The target is a hemerythrin-like domain-containing protein from Terasakiella, and the sequence here may be just one domain of it. The binding site is mostly helical, mixing acidic side chains with hydrophobic ones, and includes a short loop.

Target sequence: MFIELTPEYMLGIEAIDEQHLKICEWINTLHDHSQKDLNPNKITETLNNLAEYTQKHFSYEEKIMFKYKLPGLAEHIKQHREFFIILEAMMDEYLMLEEEEAKPFTNRLLNFLQEWLLDHIMKEDMKIRDVMTD

Starting design, an 89-residue minibinder: SDAEIARRAEDRVRRFEREGGRSEALVREILRLFGRLSPDGLRAAPRLYERLASRMPRWQIIVLLREALGADAEAFRRFKRAMREVRAR

Predicted complex (target, then binder):
Amino acid sequence: MFIELTPEYMLGIEAIDEQHLKICEWINTLHDHSQKDLNPNKITETLNNLAEYTQKHFSYEEKIMFKYKLPGLAEHIKQHREFFIILEAMMDEYLMLEEEEAKPFTNRLLNFLQEWLLDHIMKEDMKIRDVMTD
Amino acid sequence: SDAEIARRAEDRVRRFEREGGRSEALVREILRLFGRLSPDGLRAAPRLYERLASRMPRWQIIVLLREALGADAEAFRRFKRAMREVRAR
């Protein structure tokens, strides 16, 4: 298992925690394909599914913050947009890679996904918990 | 011919743009046409790709591109080489 959410990453908001766990499942699937299968089509398909799910998850978080008038919504939206700006830049780099650069690139992508997700949960999403928990 | 295939691809890019830049079906058609170009003809594809990427996420286009070019990595490698050649000018 490449990424695991330990209990300190749980917000206690069932829908958000389930979505975070699902994103981790996609990241672990991407890692498994990069190590075991080496099929480029499965890797790109998994990345597409991960990106689409992450967009839906970000939209859900933003909707909840808007509905409950939580502070920091604009900064949260900005960080969600920055994630996809970085991902787009990495995809642009991907199209330029020589064949031998593919494995190191994939490792950098996986590390970015892991580090970004864990850091974002601990720094920003926990603010949702602080306001919404009874 | 390469010229005819490239013209068909560009016509479909223009339609994609007119229709709001959201049609995956048009993108699949365009990318299949990329797969029919010779290595020399493929030099026109990066410019058309960038027009798609201005409207649709790159991660989405990449999965469609692999689907359109099939499981054969050589076709995808040719596209990547064309991209590098345009950027290296």

The site spans target residues Pro40 to Gln55 and Phe84 to Glu99, and the binder faces it mainly with helices 4 and 5. Each trial makes one change to the reference, the best design so far. All structures and binding effects here are model predictions, and experiments might show otherwise.

## Trial 1: F76R

Does F76R, in binder helix 5, improve, impair or maintain binding?

Prediction: It likely impairs binding severely. Phe76 rests against the target's Tyr94, whereas Arg76 finds no lasting partner. The binder's Arg66 also loses its hydrogen bond to Tyr94, and new contacts with target Leu95 do not compensate. A flexible, charged chain appears to be a poor substitute for an aromatic ring here.

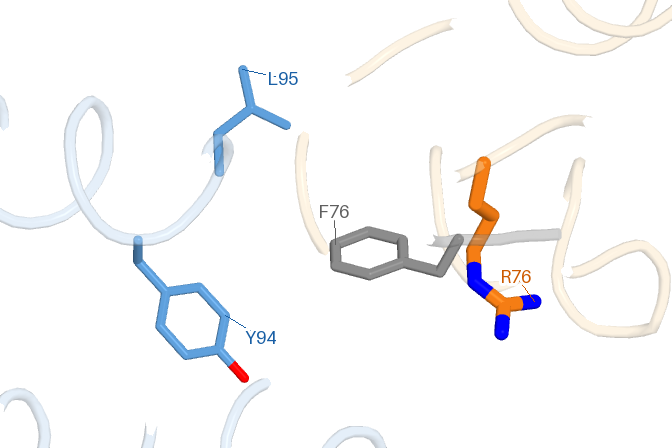
F76R near target Tyr94 and Leu95, with the old side chain gray, the new one orange and target residues blue. Here and below, any dashes link polar atoms that lie close in one sampled model; the text goes by what most predictions agree on, which may be fewer bonds.

## Trial 2: E50K

Is the E50K variant a stronger or weaker binder than the reference?

Prediction: Neither; it is about on par. Glu50, in helix 3, lies near the target's similarly charged Asp92. Lysine removes that pairing but makes no steady contact, and the binder's Arg87 loses its salt bridge to Asp92. The effects may cancel.

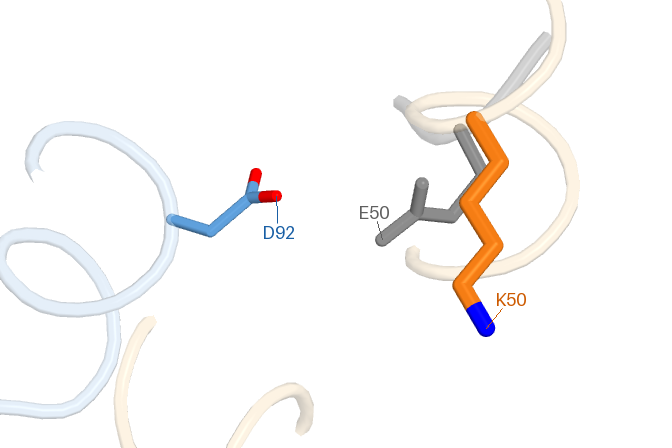
E50K beside target Asp92.

## Trial 3: R58S

True or false: R58S would cost the binder some of its binding.

Prediction: True, binding is lost. Arg58, in helix 4, forms salt bridges with the target's Glu88 and Asp92. Serine keeps the backbone hydrogen bond to Glu88, adds another through its hydroxyl and touches target Met91. Being short and neutral, however, it cannot pair with the acidic charges, which probably explains the loss.

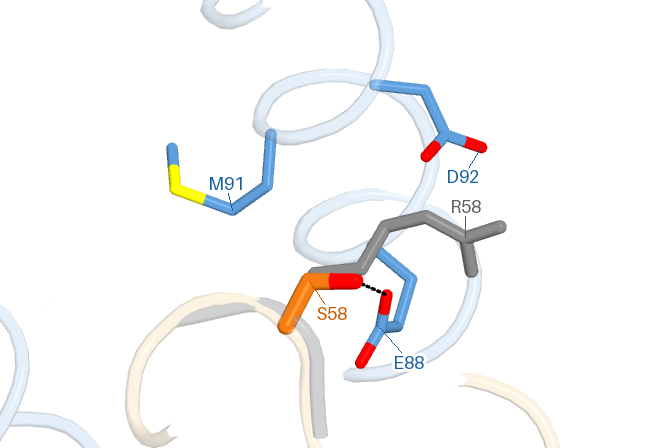
R58S with target Glu88, Met91 and Asp92.

## Trial 4: K80R

Does K80R enhance binding to the target?

Prediction: Yes, it enhances binding. Lys80, in helix 5, lies against the target's Leu95 and Leu97 and hydrogen-bonds to the backbone of Leu97. Arginine keeps the leucine contacts but bonds to the backbone of target Tyr94 instead. Its longer reach and broad guanidinium group may suit the backbone oxygens at the end of this target helix. K80R is carried forward into the reference.

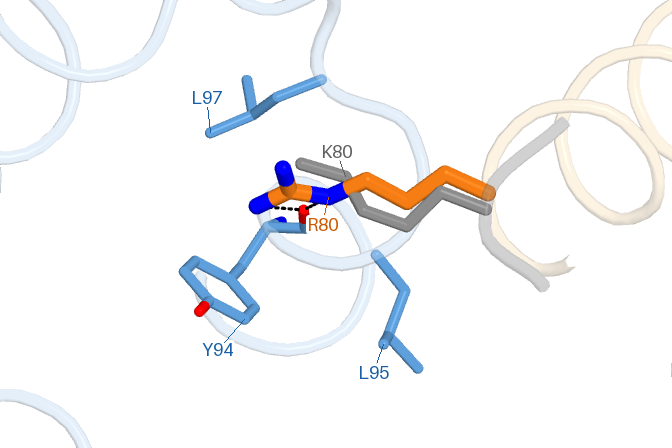
K80R with target Tyr94, Leu95 and Leu97.

## Trial 5: R66Q

Estimate whether R66Q improves, impairs or maintains binding.

Prediction: It likely maintains binding. Arg66, in helix 4, touches the target's Pro40, Asn41 and Thr44 and hydrogen-bonds to Tyr94. Glutamine stays against Pro40 and Asn41 and hydrogen-bonds to Asn41 instead. The binder's Phe76 also slips off Tyr94, without evident cost. A neutral polar side chain seems sufficient, though the reference keeps arginine.

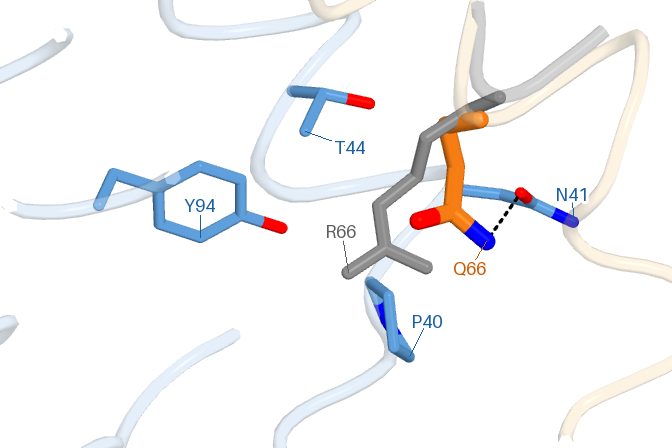
R66Q among target Pro40, Asn41, Thr44 and Tyr94.

## Trial 6: R84K

Does R84K make a stronger or weaker binder than the reference?

Prediction: Weaker. Arg84, in helix 5, hydrogen-bonds to the backbone of target Met96 and Leu97 and forms a salt bridge with Glu98. Lysine keeps the bridge and the Met96 bond but loses the Leu97 bond. Nearby, the binder's Phe76 and Arg80 shift away from target Tyr94. Charge alone evidently does not reproduce what arginine does in this design.

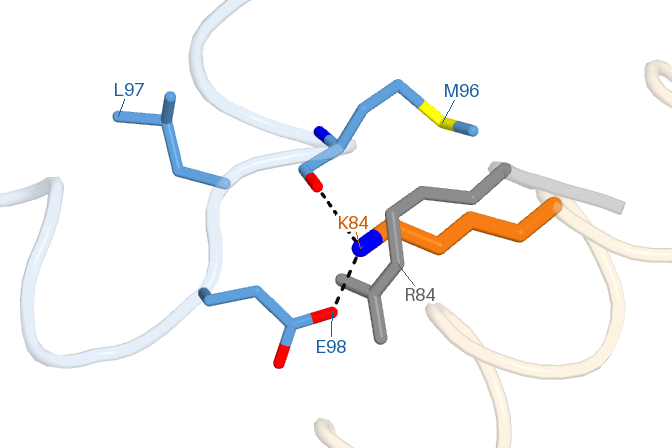
R84K with target Met96, Leu97 and Glu98.

## Trial 7: R58E

True or false: R58E would give up some binding to the target.

Prediction: True, and the loss is large. The variant has no reliably predicted bound arrangement, so its contacts cannot be read. Replacing the binder's Arg58 with a negative charge beside target Glu88 and Asp92 would plausibly turn attraction into repulsion.

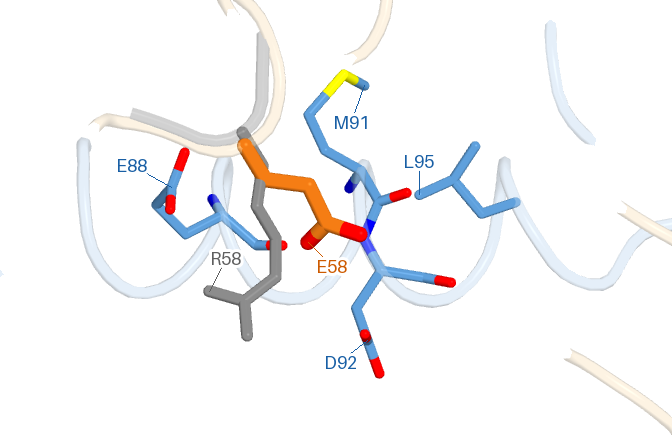
R58E laid onto the earlier design's pose, with target Glu88, Met91, Asp92 and Leu95.

## Trial 8: R84V

Does the R84V variant enhance binding?

Prediction: No, it reduces binding sharply. Valine still touches the target's Met96 but cannot make arginine's hydrogen bonds or its salt bridge with Glu98. The disturbance spreads: the binder's Ile62 leaves target Leu95, and its Arg66 and Phe76 lose their hold on Tyr94. This wider loosening may matter as much as the local loss.

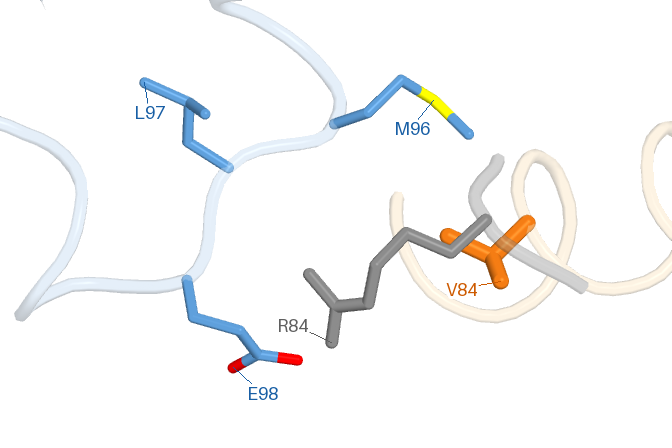
R84V with target Met96, Leu97 and Glu98.

## Trial 9: R47P

Will R47P improve, impair or maintain binding?

Prediction: It likely maintains binding. Position 47 lies in binder helix 3, and neither residue makes steady contact with the target. Proline often disrupts helices, but it appears tolerated here. The reference is unchanged.

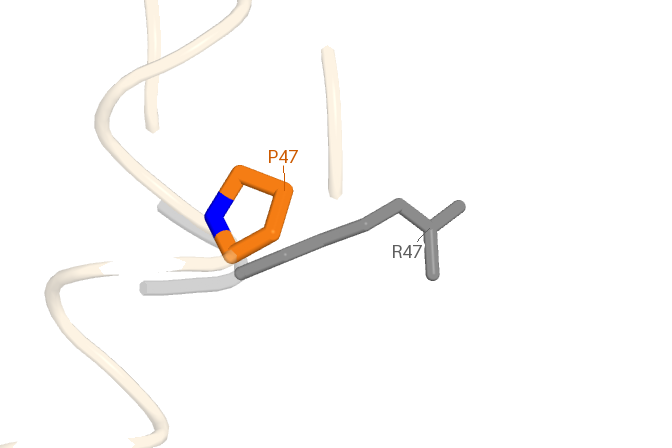
R47P, with no target residue close enough to draw.

## Trial 10: R58L

Is the R58L variant stronger or weaker than the reference?

Prediction: Much weaker. No convincing bound structure emerges. Leucine might seem suited to the target's nearby Met91, but it offers nothing to the charges of Glu88 and Asp92. Since a neutral residue also fares so poorly, repulsion is probably not the whole story for R58E; losing arginine's salt bridges seems costly in itself.

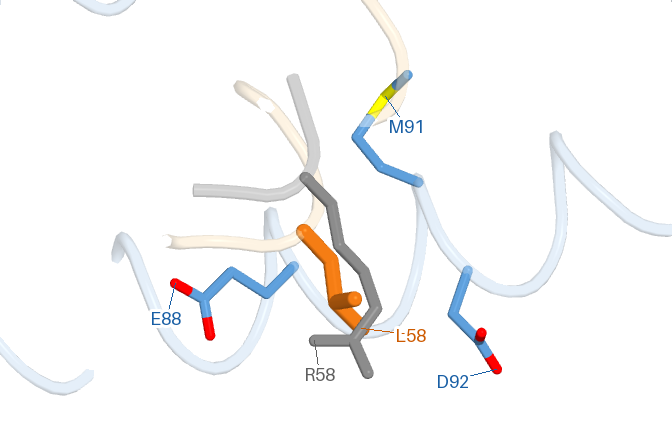
R58L with target Glu88, Met91 and Asp92.

## Trial 11: V63Y

True or false: V63Y would cost the binder some binding.

Prediction: False; it gains binding. Val63, in helix 4, touches the target's Glu45 and Asn48. Tyrosine keeps these contacts and extends to Thr44, which the binder's Ile62 gives up. The backbone of binder Gly70, in a loop, also gains a hydrogen bond to target Asn41. The broad ring probably covers this helix face more fully than valine can. V63Y joins K80R in the reference.

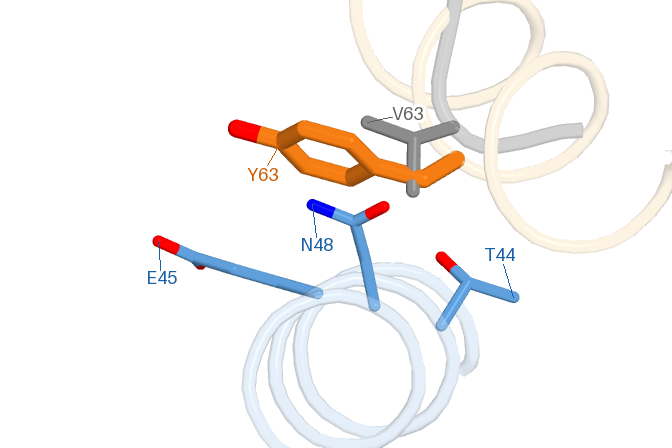
V63Y against target Thr44, Glu45 and Asn48.

## Trial 12: R58P

Does R58P enhance binding to the target?

Prediction: No, it reduces binding. Proline touches the target's Glu88 and Met91, but arginine's salt bridges are gone. Lacking an amide hydrogen, it also cannot donate the backbone hydrogen bond to Glu88. Every replacement tried here removes the positive charge and fares worse, though the contacts do not explain why serine and proline suffer less than leucine.

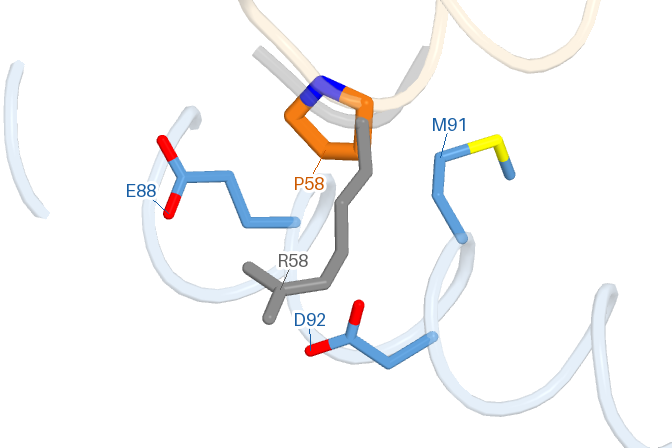
R58P with target Glu88, Met91 and Asp92.

## Trial 13: R15A

Estimate whether R15A improves, impairs or maintains binding.

Prediction: It likely maintains binding. Arg15 sits in binder helix 1 with no stable target contact, and alanine has none either. A positive charge that pairs with nothing on the target appears dispensable.

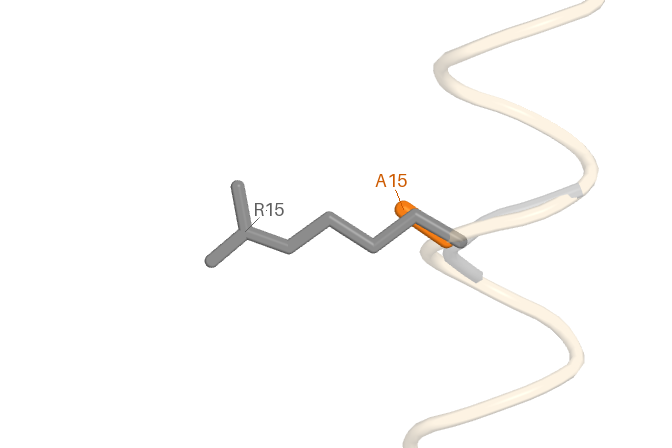
R15A, with no target residue near enough to show.

## Trial 14: Y63Q

Is the Y63Q variant a stronger or weaker binder than the reference?

Prediction: Far weaker. Glutamine hydrogen-bonds to the target's Thr44 and the backbone of Glu45, but loses the contact with Asn48 that both tyrosine and valine make. The bond from binder Gly70 to target Asn41 also disappears. Although this patch is polar, it seems to reward surface coverage more than added hydrogen bonds.

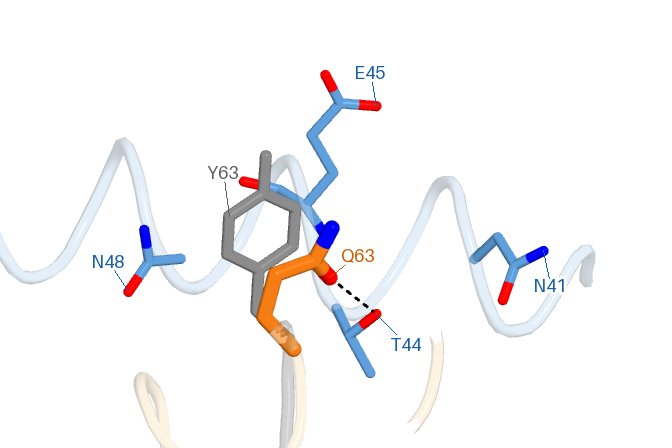
Y63Q with target Asn41, Thr44, Glu45 and Asn48.

## Trial 15: I30T

True or false: I30T would sacrifice some binding.

Prediction: False; binding is retained. Neither isoleucine nor the smaller, more polar threonine engages the target from this spot in helix 2. The binder's Arg84 sits less closely against target Glu98 but keeps the salt bridge.

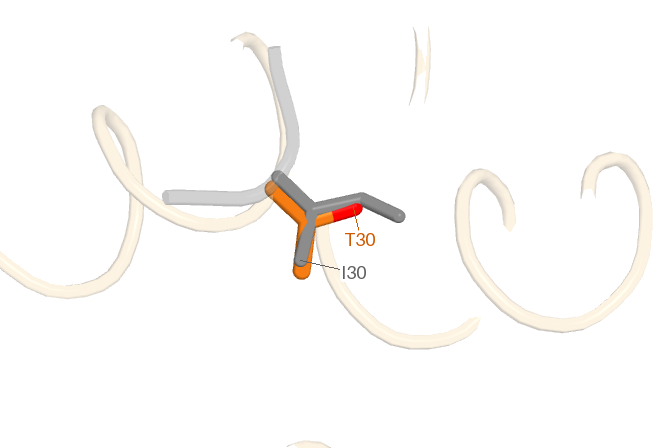
I30T, with no target residue close enough to draw.

## Trial 16: R77Q

Does the R77Q variant enhance binding?

Prediction: No, binding is essentially unaltered. Arg77, in helix 5, forms a salt bridge with the target's Glu99, while glutamine makes no lasting contact. Salt bridges at the rim of an interface often add little because water competes for both charges, and that may apply here.

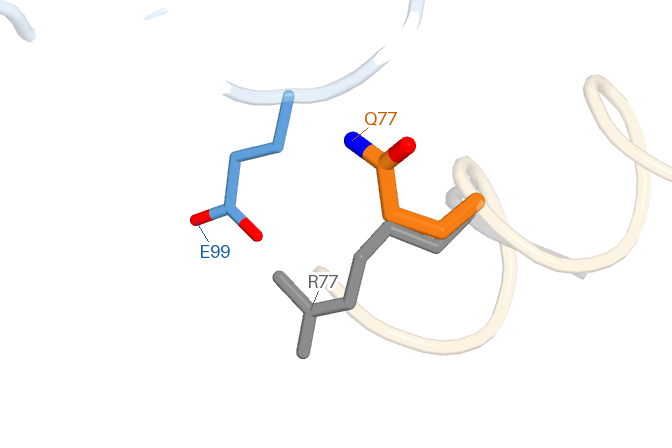
R77Q beside target Glu99.

## Trial 17: R84V

With Tyr63 now in the binder, does R84V improve, impair or maintain binding?

Prediction: It likely maintains binding, unlike in trial 8. Valine again keeps only the contact with target Met96. This time, however, the binder's Arg80 takes over the salt bridge to Glu98, and its Ile62 and Arg66 stay on target Leu95 and Tyr94. Tyr63 may steady the interface enough to allow this compensation, so the value of Arg84 appears to depend on the rest of the design. The reference keeps Arg84.

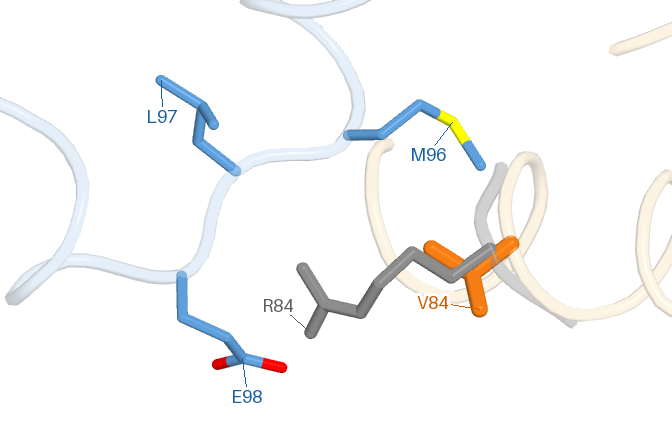
R84V with target Met96, Leu97 and Glu98.

## Trial 18: F76L

Does F76L make a stronger or weaker binder than the reference?

Prediction: Weaker. Leucine is hydrophobic but does not keep phenylalanine's contact with target Tyr94, and the binder's Arg66 and Gly70 both let go of target Asn41. Since other variants lose the Tyr94 contact harmlessly, the ring may also help position the neighboring binder residues.

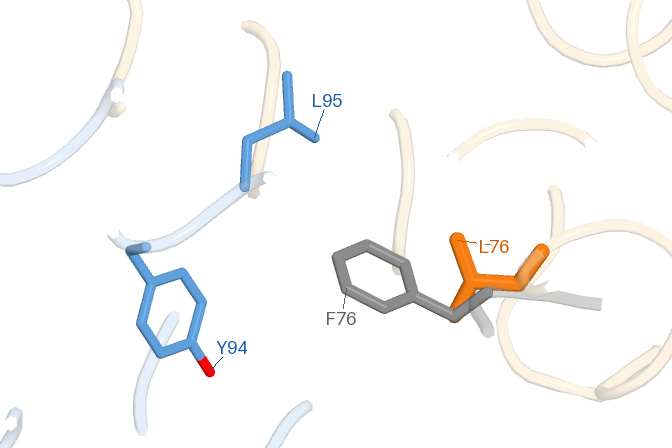
F76L near target Tyr94 and Leu95.

## Trial 19: F76R

True or false: in the reference carrying K80R/V63Y, F76R would cost binding.

Prediction: True, much binding is lost, as in trial 1. Arg76 again finds no steady partner, and the hydrogen bonds from binder Arg66 to target Tyr94 and from binder Gly70 to target Asn41 disappear. The earlier gains do not rescue this change.

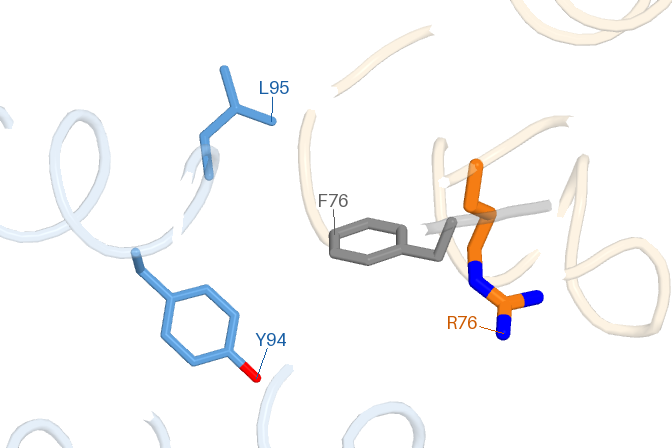
F76R near target Tyr94 and Leu95.

## The resulting design

The best design carries V63Y/K80R. It is predicted to bind far better than the starting design, with a confidently modelled interface.

Final sequence: SDAEIARRAEDRVRRFEREGGRSEALVREILRLFGRLSPDGLRAAPRLYERLASRMPRWQIIYLLREALGADAEAFRRFRRAMREVRAR

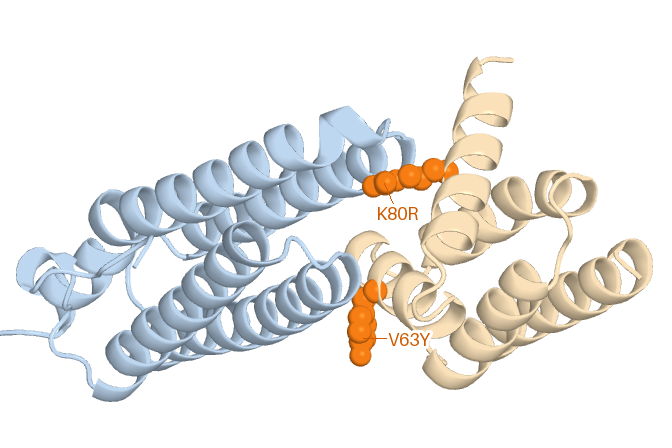
The whole final complex, with the target pale blue, the binder pale orange and the side chains that differ from the start as orange spheres.

## What the target wants

The predictions favor arginine at binder position 58, facing the target's Glu88 and Asp92, and phenylalanine at 76, beside Tyr94. They favor tyrosine at 63, lying across target Thr44, Glu45 and Asn48, and arginine over lysine at 80, reaching the backbone of Tyr94. Arginine is the safest choice at 84, against target Met96 to Glu98, although valine is tolerated once Tyr63 is present.

The binder's Trp59 and Ile62 cover target Met91 and its neighbors, while its Tyr49, Phe79, Met83 and Arg87 meet Leu95 or Met96. These positions are never varied, so their importance is inferred from contacts alone. Binder positions 66 and 77 accept glutamine, and the changes tried at 15, 30, 47 and 50 make little predicted difference.

The predictions argue against acidic or neutral residues at binder position 58, arginine or leucine at 76, lysine at 84, and trading the ring at 63 for glutamine, even though that adds hydrogen bonds.